Side-chain swaps in an antibody Fv against a Pseudomonas immunoglobulin-like domain

The antibody covered a patch of strands and adjoining loops on an immunoglobulin-like domain-containing protein from the Pseudomonas chlororaphis group. The surface was largely polar, rich in serine and threonine, with an aspartate and a lysine supplying charge. All structures and outcomes here were computed, not measured, with each effect resting on a model's score for the predicted interface.

Target sequence, possibly one domain of the protein: TVSLTATPSVAEGGTVVYTASVTAPVTGSPVVVTLSNGQTITIPVGESSGSVNFTAPNDALAGGSSLSTTITKADGGNYEKLEVSDKPAETSVTDTPDTTTLSLSA

Starting design: VH: EVQLQQSGPELVKPGASVKISCKASGYTLEYYQLNWVKQSHGKSLEWIGDIFPNTDVTSYNQKFKARATLTVDKSSSTAYMELRSLTSEDSAVYYCVKAAIENNYYVGMDVWGTGTTVTVSS VL: DIVMTQSPASLAVSLGQRATISCRASKSVNLAGLDFLHWYQQKPGQPPKLLIYLASKLESGVPVRFSGSGSGTDFTLNIHPVEEEDVATYYCQHNKRSTATFGSGTKLEIK

Backbone model:
Amino acid sequence: TVSLTATPSVAEGGTVVYTASVTAPVTGSPVVVTLSNGQTITIPVGESSGSVNFTAPNDALAGGSSLSTTITKADGGNYEKLEVSDKPAETSVTDTPDTTTLSLSA
Amino acid sequence: EVQLQQSGPELVKPGASVKISCKASGYTLEYYQLNWVKQSHGKSLEWIGDIFPNTDVTSYNQKFKARATLTVDKSSSTAYMELRSLTSEDSAVYYCVKAAIENNYYVGMDVWGTGTTVTVSS
Amino acid sequence: DIVMTQSPASLAVSLGQRATISCRASKSVNLAGLDFLHWYQQKPGQPPKLLIYLASKLESGVPVRFSGSGSGTDFTLNIHPVEEEDVATYYCQHNKRSTATFGSGTKLEIK
């Protein structure tokens, strides 16, 4: 079974790291995991996990929102049948207030 | 306005291939999943597959997997569907369709292309 | 993998009355707390048009007389009151994971 986790919280424009994991190291060919956002994660032969970075390019997100990402499919490896978890990877997106501290010395 | 303009009608012989183009305008093709859908006369809609233009990752309906190829040329904002080994059962209207996004999920097919009629005559 | 069963195949409804269209999935279309079930209207000679997404959310520009309900495997599209312009074929569709499947359609007519 392939599972997915994500950075739990980021500011707007921040980097989310998605990590795909399998229960035993990959054999045969690499596992390519496709995410609901169109990105892929490769788990190399001999490894149990892989990662990809996501920067949300957003022109319309309301502040104080969350991201939910799932696995749509996984291919590869020396598996008879490669199953994927239904559990979404969740990331809280926080508004970054525009705070500018003015300091004067006279 | 968002539009998907498809290539014109095709008349082909059994065993041939067809490649249908779908030119996107009014939005950035790279940002949205693109679907291809078949509709035969008097029949329901069949999903052929989809492509994520940003990564070229494809998924196919098992019925079409061996015969269909979806591609994107990002520089021209044009998607393509090639369907090979045509039979009379492939005579249909074919649509490219943009997916809508909500909360980072593709949800529904919100903009449909103009449609391309393929007629396979024996 | 998920079979969509749509009923009835055709429906005749008087103007101003309620049309009810059913869609049943062979497996749950719920993922991440969302029901990936959508409804489309297709008038003759036109491509389909999205009406409802995620079971119950109304697409922009769609009249409020259209509504969707249900969860998991059983879903309903309601049209009330039915107007002349609603003569069309209606399709449900899921896109859970990397596959999508349409229902067989329901043709709505005015009687």

Residues are numbered sequentially along each chain, without an antibody numbering scheme. Binder residues are labelled heavy or light, and all others belong to the target.

Trial 1. The swap heavy V57L lengthened a CDR-H2 side chain that rested against T40, on a target strand. The variant was expected to be a weaker binder than the starting design. The model could not place it reliably, so its contacts were unknown. Leucine may have reached too far for a spot that suited the compact valine.

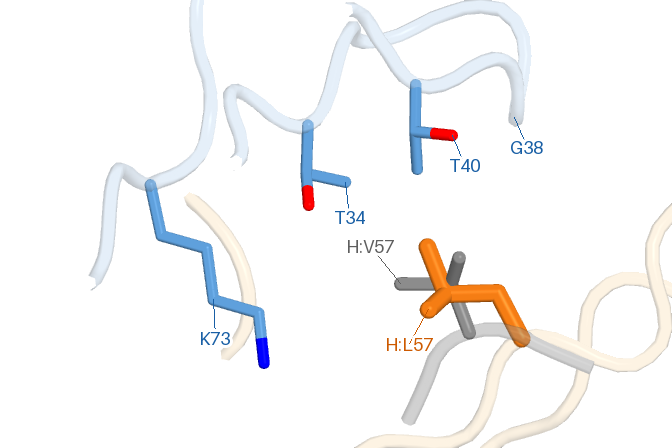
Heavy V57L near target T34, G38, T40 and K73, with the old side chain in gray, the new one in orange and target residues in blue. Only one of the repeated predictions is pictured each time, with dashes for its possible hydrogen bonds; a bond that most other predictions lack is treated as absent in the text.

Trial 2. Light L31, in CDR-L1, lay against the target loop residues T70 and D86, and light L31R put a long, positive side chain there. The result was a predicted loss, with no dependable binding geometry. Although arginine could in principle pair with D86, leucine's nonpolar packing may have been worth more.

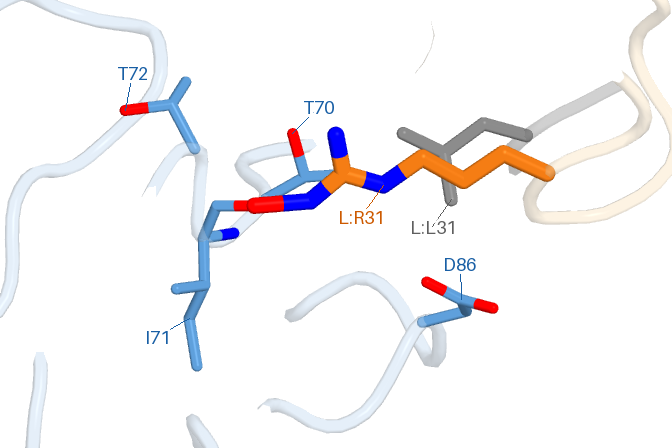
Light L31R with target T70, I71, T72 and D86.

Trial 3. Light L31N exchanged the same leucine, with its contacts to T70 and D86, for a neutral amide of similar size. This swap was predicted to be deleterious, and the complex was again uncertain. With both a long and a compact polar residue faring worse, lost hydrophobic contact was a likelier explanation than bulk alone.

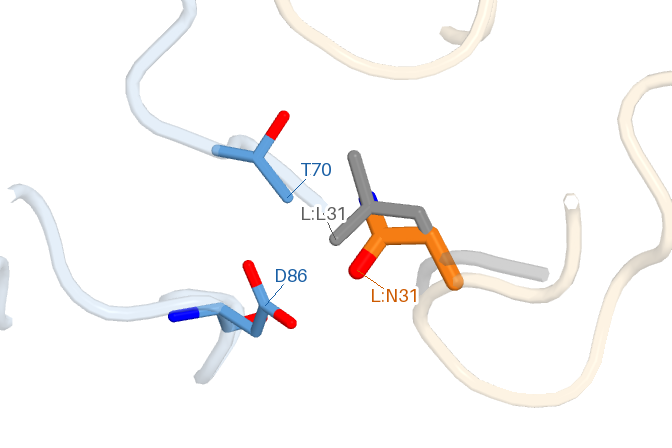
Light L31N, laid onto the earlier design's pose, with target T70 and D86.

Trial 4. Heavy Y105L removed a CDR-H3 tyrosine that packed against the target's S36, S68 and T70 and hydrogen-bonded to S68, including its backbone. The variant was inferior by the score and gave no trustworthy pose. Leucine has neither a broad ring nor a hydroxyl, and either could have mattered on this polar surface.

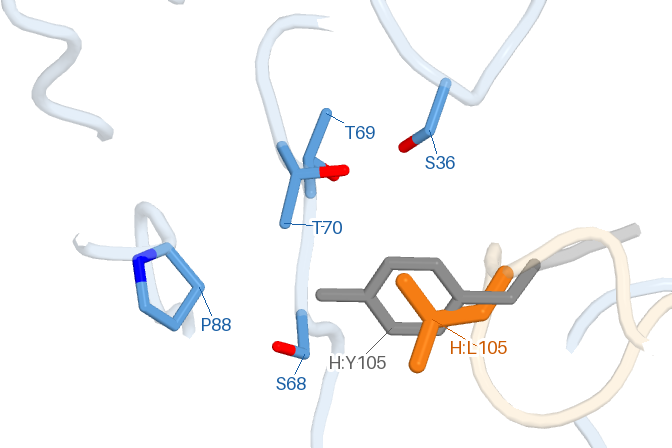
Heavy Y105L with target S36, S68, T69, T70 and P88.

Trial 5. In CDR-L3, light S98H replaced a serine that touched the target's T72 and K73 and hydrogen-bonded to the T72 backbone. A weaker binder was expected. Its placement was too uncertain to show contacts, but an imidazole ring may have been hard to fit so close to the strand.

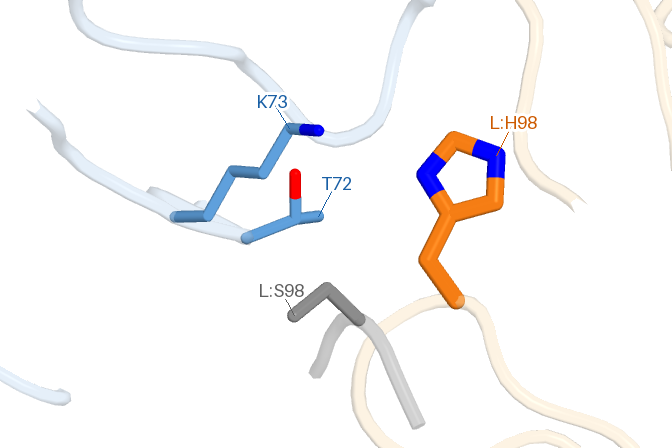
Light S98H with target T72 and K73.

Trial 6. Heavy V57Y put an aromatic ring in place of the valine that touched T40. It brought a predicted loss and no well-defined complex. Taken with the leucine result, this suggested limited room at the position.

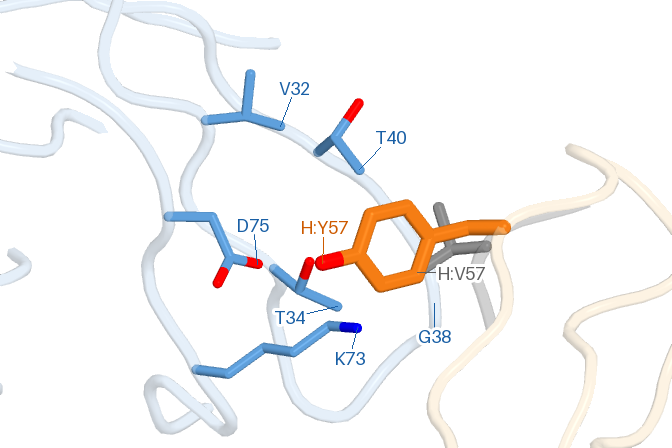
Heavy V57Y, laid onto the earlier design's pose, with nearby target residues including T34, G38, T40 and K73.

Trial 7. Heavy Y106F took the hydroxyl off a CDR-H3 tyrosine that leaned on the target loop residue N37. The predicted gain was large, and this variant became the best design so far. The phenylalanine kept the N37 contact and also reached G38. The hydroxyl had shown no hydrogen bond to the target, so removing it may have avoided burying an unpaired polar group and let the ring settle against the glycine.

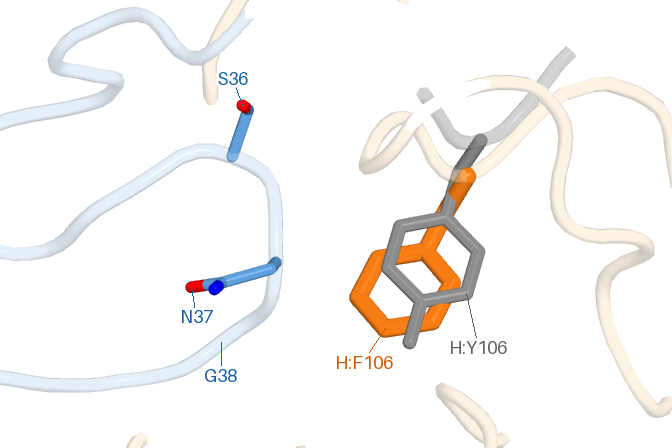
Heavy Y106F with target S36, N37 and G38.

Trial 8. With heavy F106 in place, light R97H replaced a CDR-L3 arginine that formed a salt bridge with the target's D86 and a hydrogen bond to the I71 backbone. The swap was predicted to be deleterious. Histidine touched T72 and hydrogen-bonded to D86, but the salt bridge and the I71 bond were gone. Elsewhere, light S98 gained a hydrogen bond to T72, while heavy V57 lost a contact it had by then made with T34. A shorter, mostly neutral side chain probably could not match arginine's charge and reach.

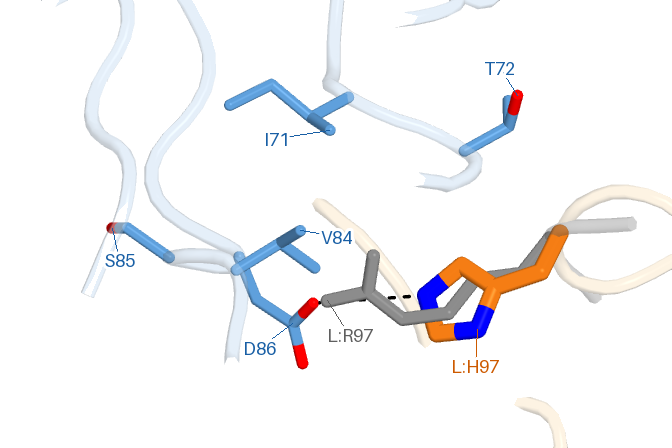
Light R97H with target I71, T72, V84, S85 and D86.

Trial 9. Light L34K put a positive charge at a CDR-L1 position where leucine had no consistent contact with the target. The variant was superior by the score and replaced the best design so far. Lysine made no lasting contact either, although heavy N54 gained a hydrogen bond to the target's Q39. The contacts did not explain how the swap helped, and any effect was presumably indirect.

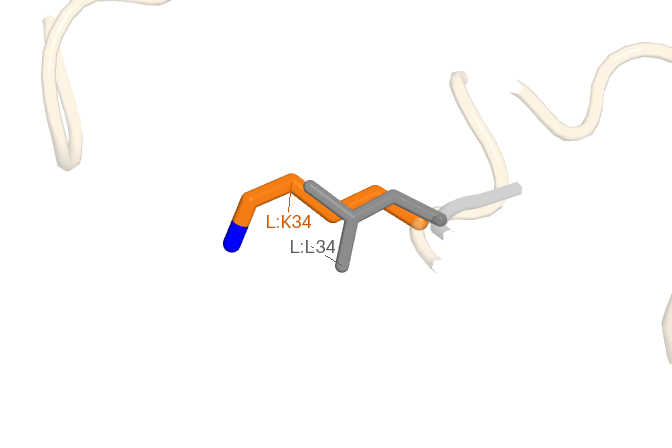
Light L34K, with no target residue close enough to be drawn.

Trial 10. Heavy N104F was made in CDR-H3 of the design carrying heavy F106 and light K34. There the asparagine hydrogen-bonded to the target's Y18 and T69, used its backbone to bond with S36 and the N37 backbone, and packed against N37 and F54. The variant was expected to be a much weaker binder, and the model found no convincing pose. Phenylalanine could not supply the side-chain hydrogen bonds, and its bulk probably disturbed the backbone pairing too.

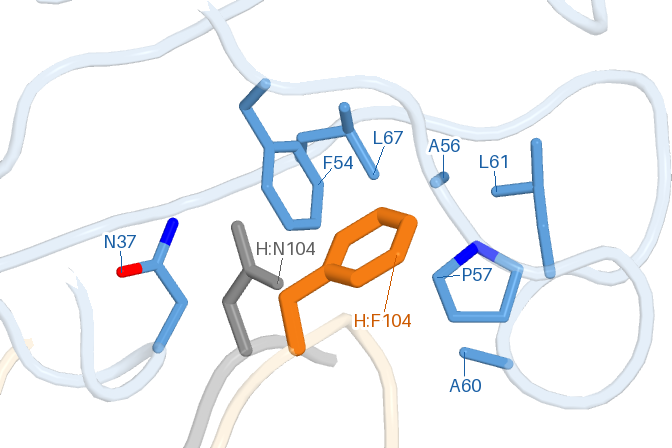
Heavy N104F with surrounding target residues including N37, F54, L61 and L67.

Trial 11. Heavy F52L and light A32D were made together. The CDR-H2 phenylalanine had rested on the target's G38, and the CDR-L1 alanine on P88. The pair produced a large predicted loss and left the complex unresolved. Removing a flat ring from the glycine or putting a charge against the proline could each have been costly, but the trial did not separate them.

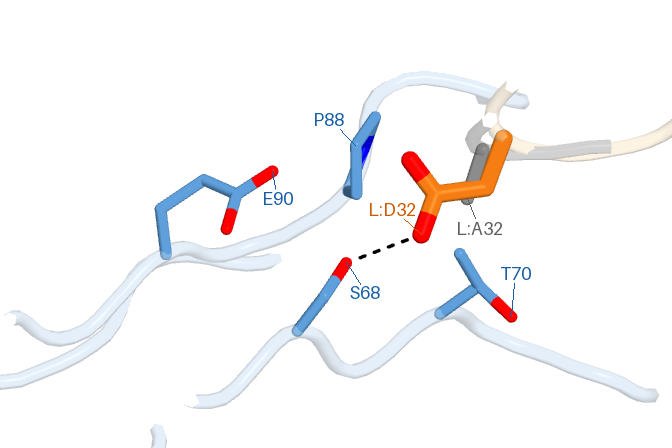
Light A32D with target S68, T70, P88 and E90.

Trial 12. Heavy E102D shortened a CDR-H3 glutamate that had no persistent target contact, while light S98D replaced the serine touching T72 and K73. Together they were predicted to be beneficial, and both entered the best design so far. Heavy D102 still made no regular contact, and light D98 touched K73 but no longer T72. A small acidic residue may have suited the neighbouring lysine better than serine or histidine did. No salt bridge appeared, however, and neither swap could be credited alone.

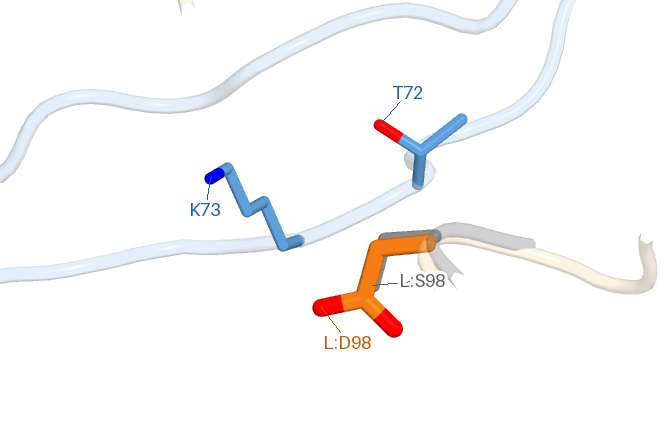
Light S98D with target T72 and K73.

Trial 13. On that updated design, light L31H replaced the leucine lying against T70 and D86. The outcome was a predicted loss. Histidine touched and hydrogen-bonded to T70 but gave up D86. Heavy T55 gained contact with Q39, while heavy N103 lost L67 and heavy Y105 lost T69. As with arginine and asparagine, polar character seemed a poor trade for leucine's packing, even with a new hydrogen bond.

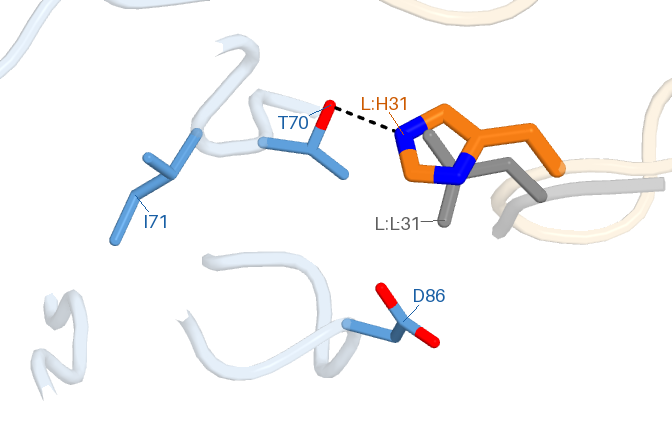
Light L31H with target T70, I71 and D86.

Trial 14. Heavy Y105L was tried in the newer background, where the tyrosine covered the target's S36, S68, T69 and T70 and hydrogen-bonded to S68. The variant was far inferior by the score. Leucine retained only packing against S68. In CDR-H2, heavy F52 gained contact with N37 and heavy T55 with G38, but heavy V57 left T34, and heavy T58 and heavy S59 lost their hydrogen bonds to K73. These wider changes suggested that the tyrosine helped set the position of the whole antibody.

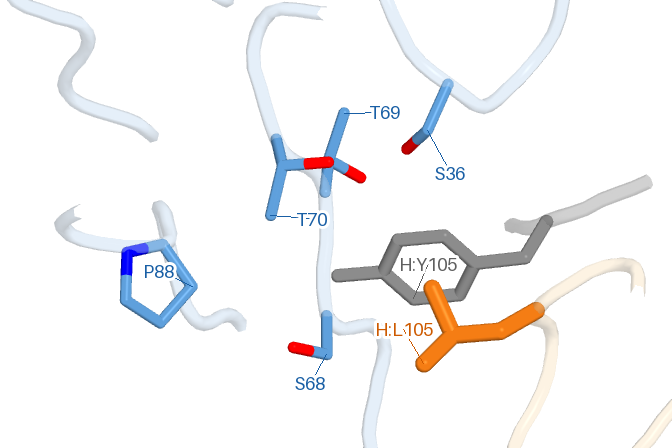
Heavy Y105L with target S36, S68, T69, T70 and P88.

Trial 15. Heavy T55F replaced a CDR-H2 threonine that hydrogen-bonded to the target's G38 backbone, and light D98G removed the side chain touching K73. The combination was predicted to be strongly deleterious, with no reliable pose. The missing hydroxyl, the added ring, the lost K73 contact or a more flexible CDR-L3 could have been responsible, and their shares were unknown.

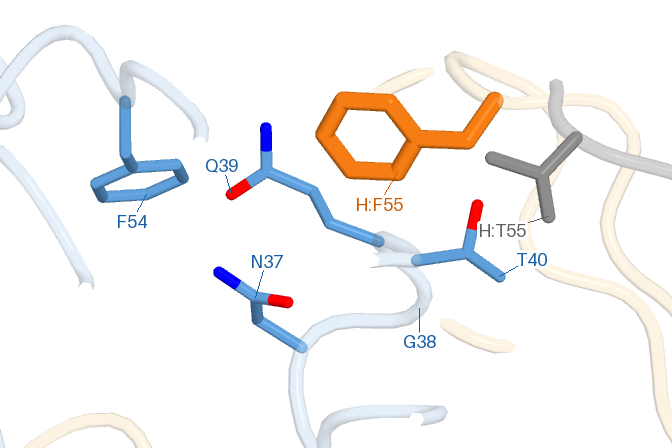
Heavy T55F with target N37, G38, Q39, T40 and F54.

The best design overall came from trial 12 and carried heavy E102D, heavy Y106F, light L34K and light S98D. Its interface was modelled with confidence, and it was expected to be a much stronger binder than the starting design.

Final design: VH: EVQLQQSGPELVKPGASVKISCKASGYTLEYYQLNWVKQSHGKSLEWIGDIFPNTDVTSYNQKFKARATLTVDKSSSTAYMELRSLTSEDSAVYYCVKAAIDNNYFVGMDVWGTGTTVTVSS VL: DIVMTQSPASLAVSLGQRATISCRASKSVNLAGKDFLHWYQQKPGQPPKLLIYLASKLESGVPVRFSGSGSGTDFTLNIHPVEEEDVATYYCQHNKRDTATFGSGTKLEIK

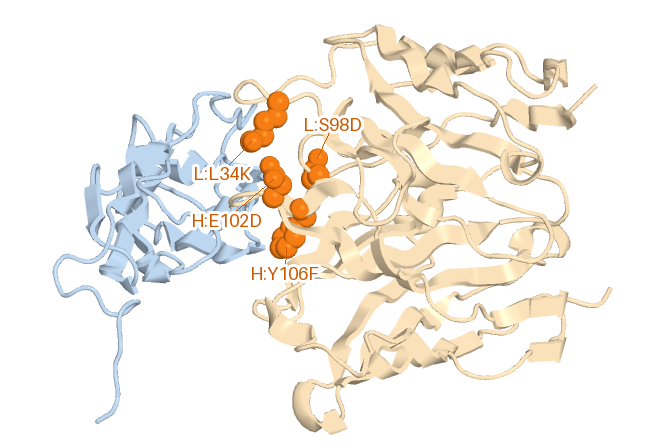
The whole final complex, with the target in pale blue, the binder in pale orange and the side chains that differ from the start as orange spheres.

The predictions favored an interface centred on CDR-H3. Heavy N104 supplied a compact amide for the target's Y18 and T69 and backbone bonds to S36 and N37, while its neighbour heavy N103, never varied, bonded to the backbone of S66 and S68. Heavy position 105 was best served by tyrosine, spread over S36 and S68 to T70, and heavy position 106 by a ring without a hydroxyl against N37 and G38. Around that core, the model preferred a small valine at heavy position 57, a nonpolar leucine at light position 31, and arginine at light position 97 to bridge I71 and D86.

Support was less direct for keeping heavy F52 and heavy T55 at G38, light A32 at P88 and light D98 at K73, because they were varied only in paired swaps. Light K34 and heavy D102 were carried forward without a contact to explain them. The predictions argued against extra bulk at heavy position 57, a ring at heavy position 104, leucine at heavy position 105, polar residues at light position 31, and histidine at light position 97 or 98.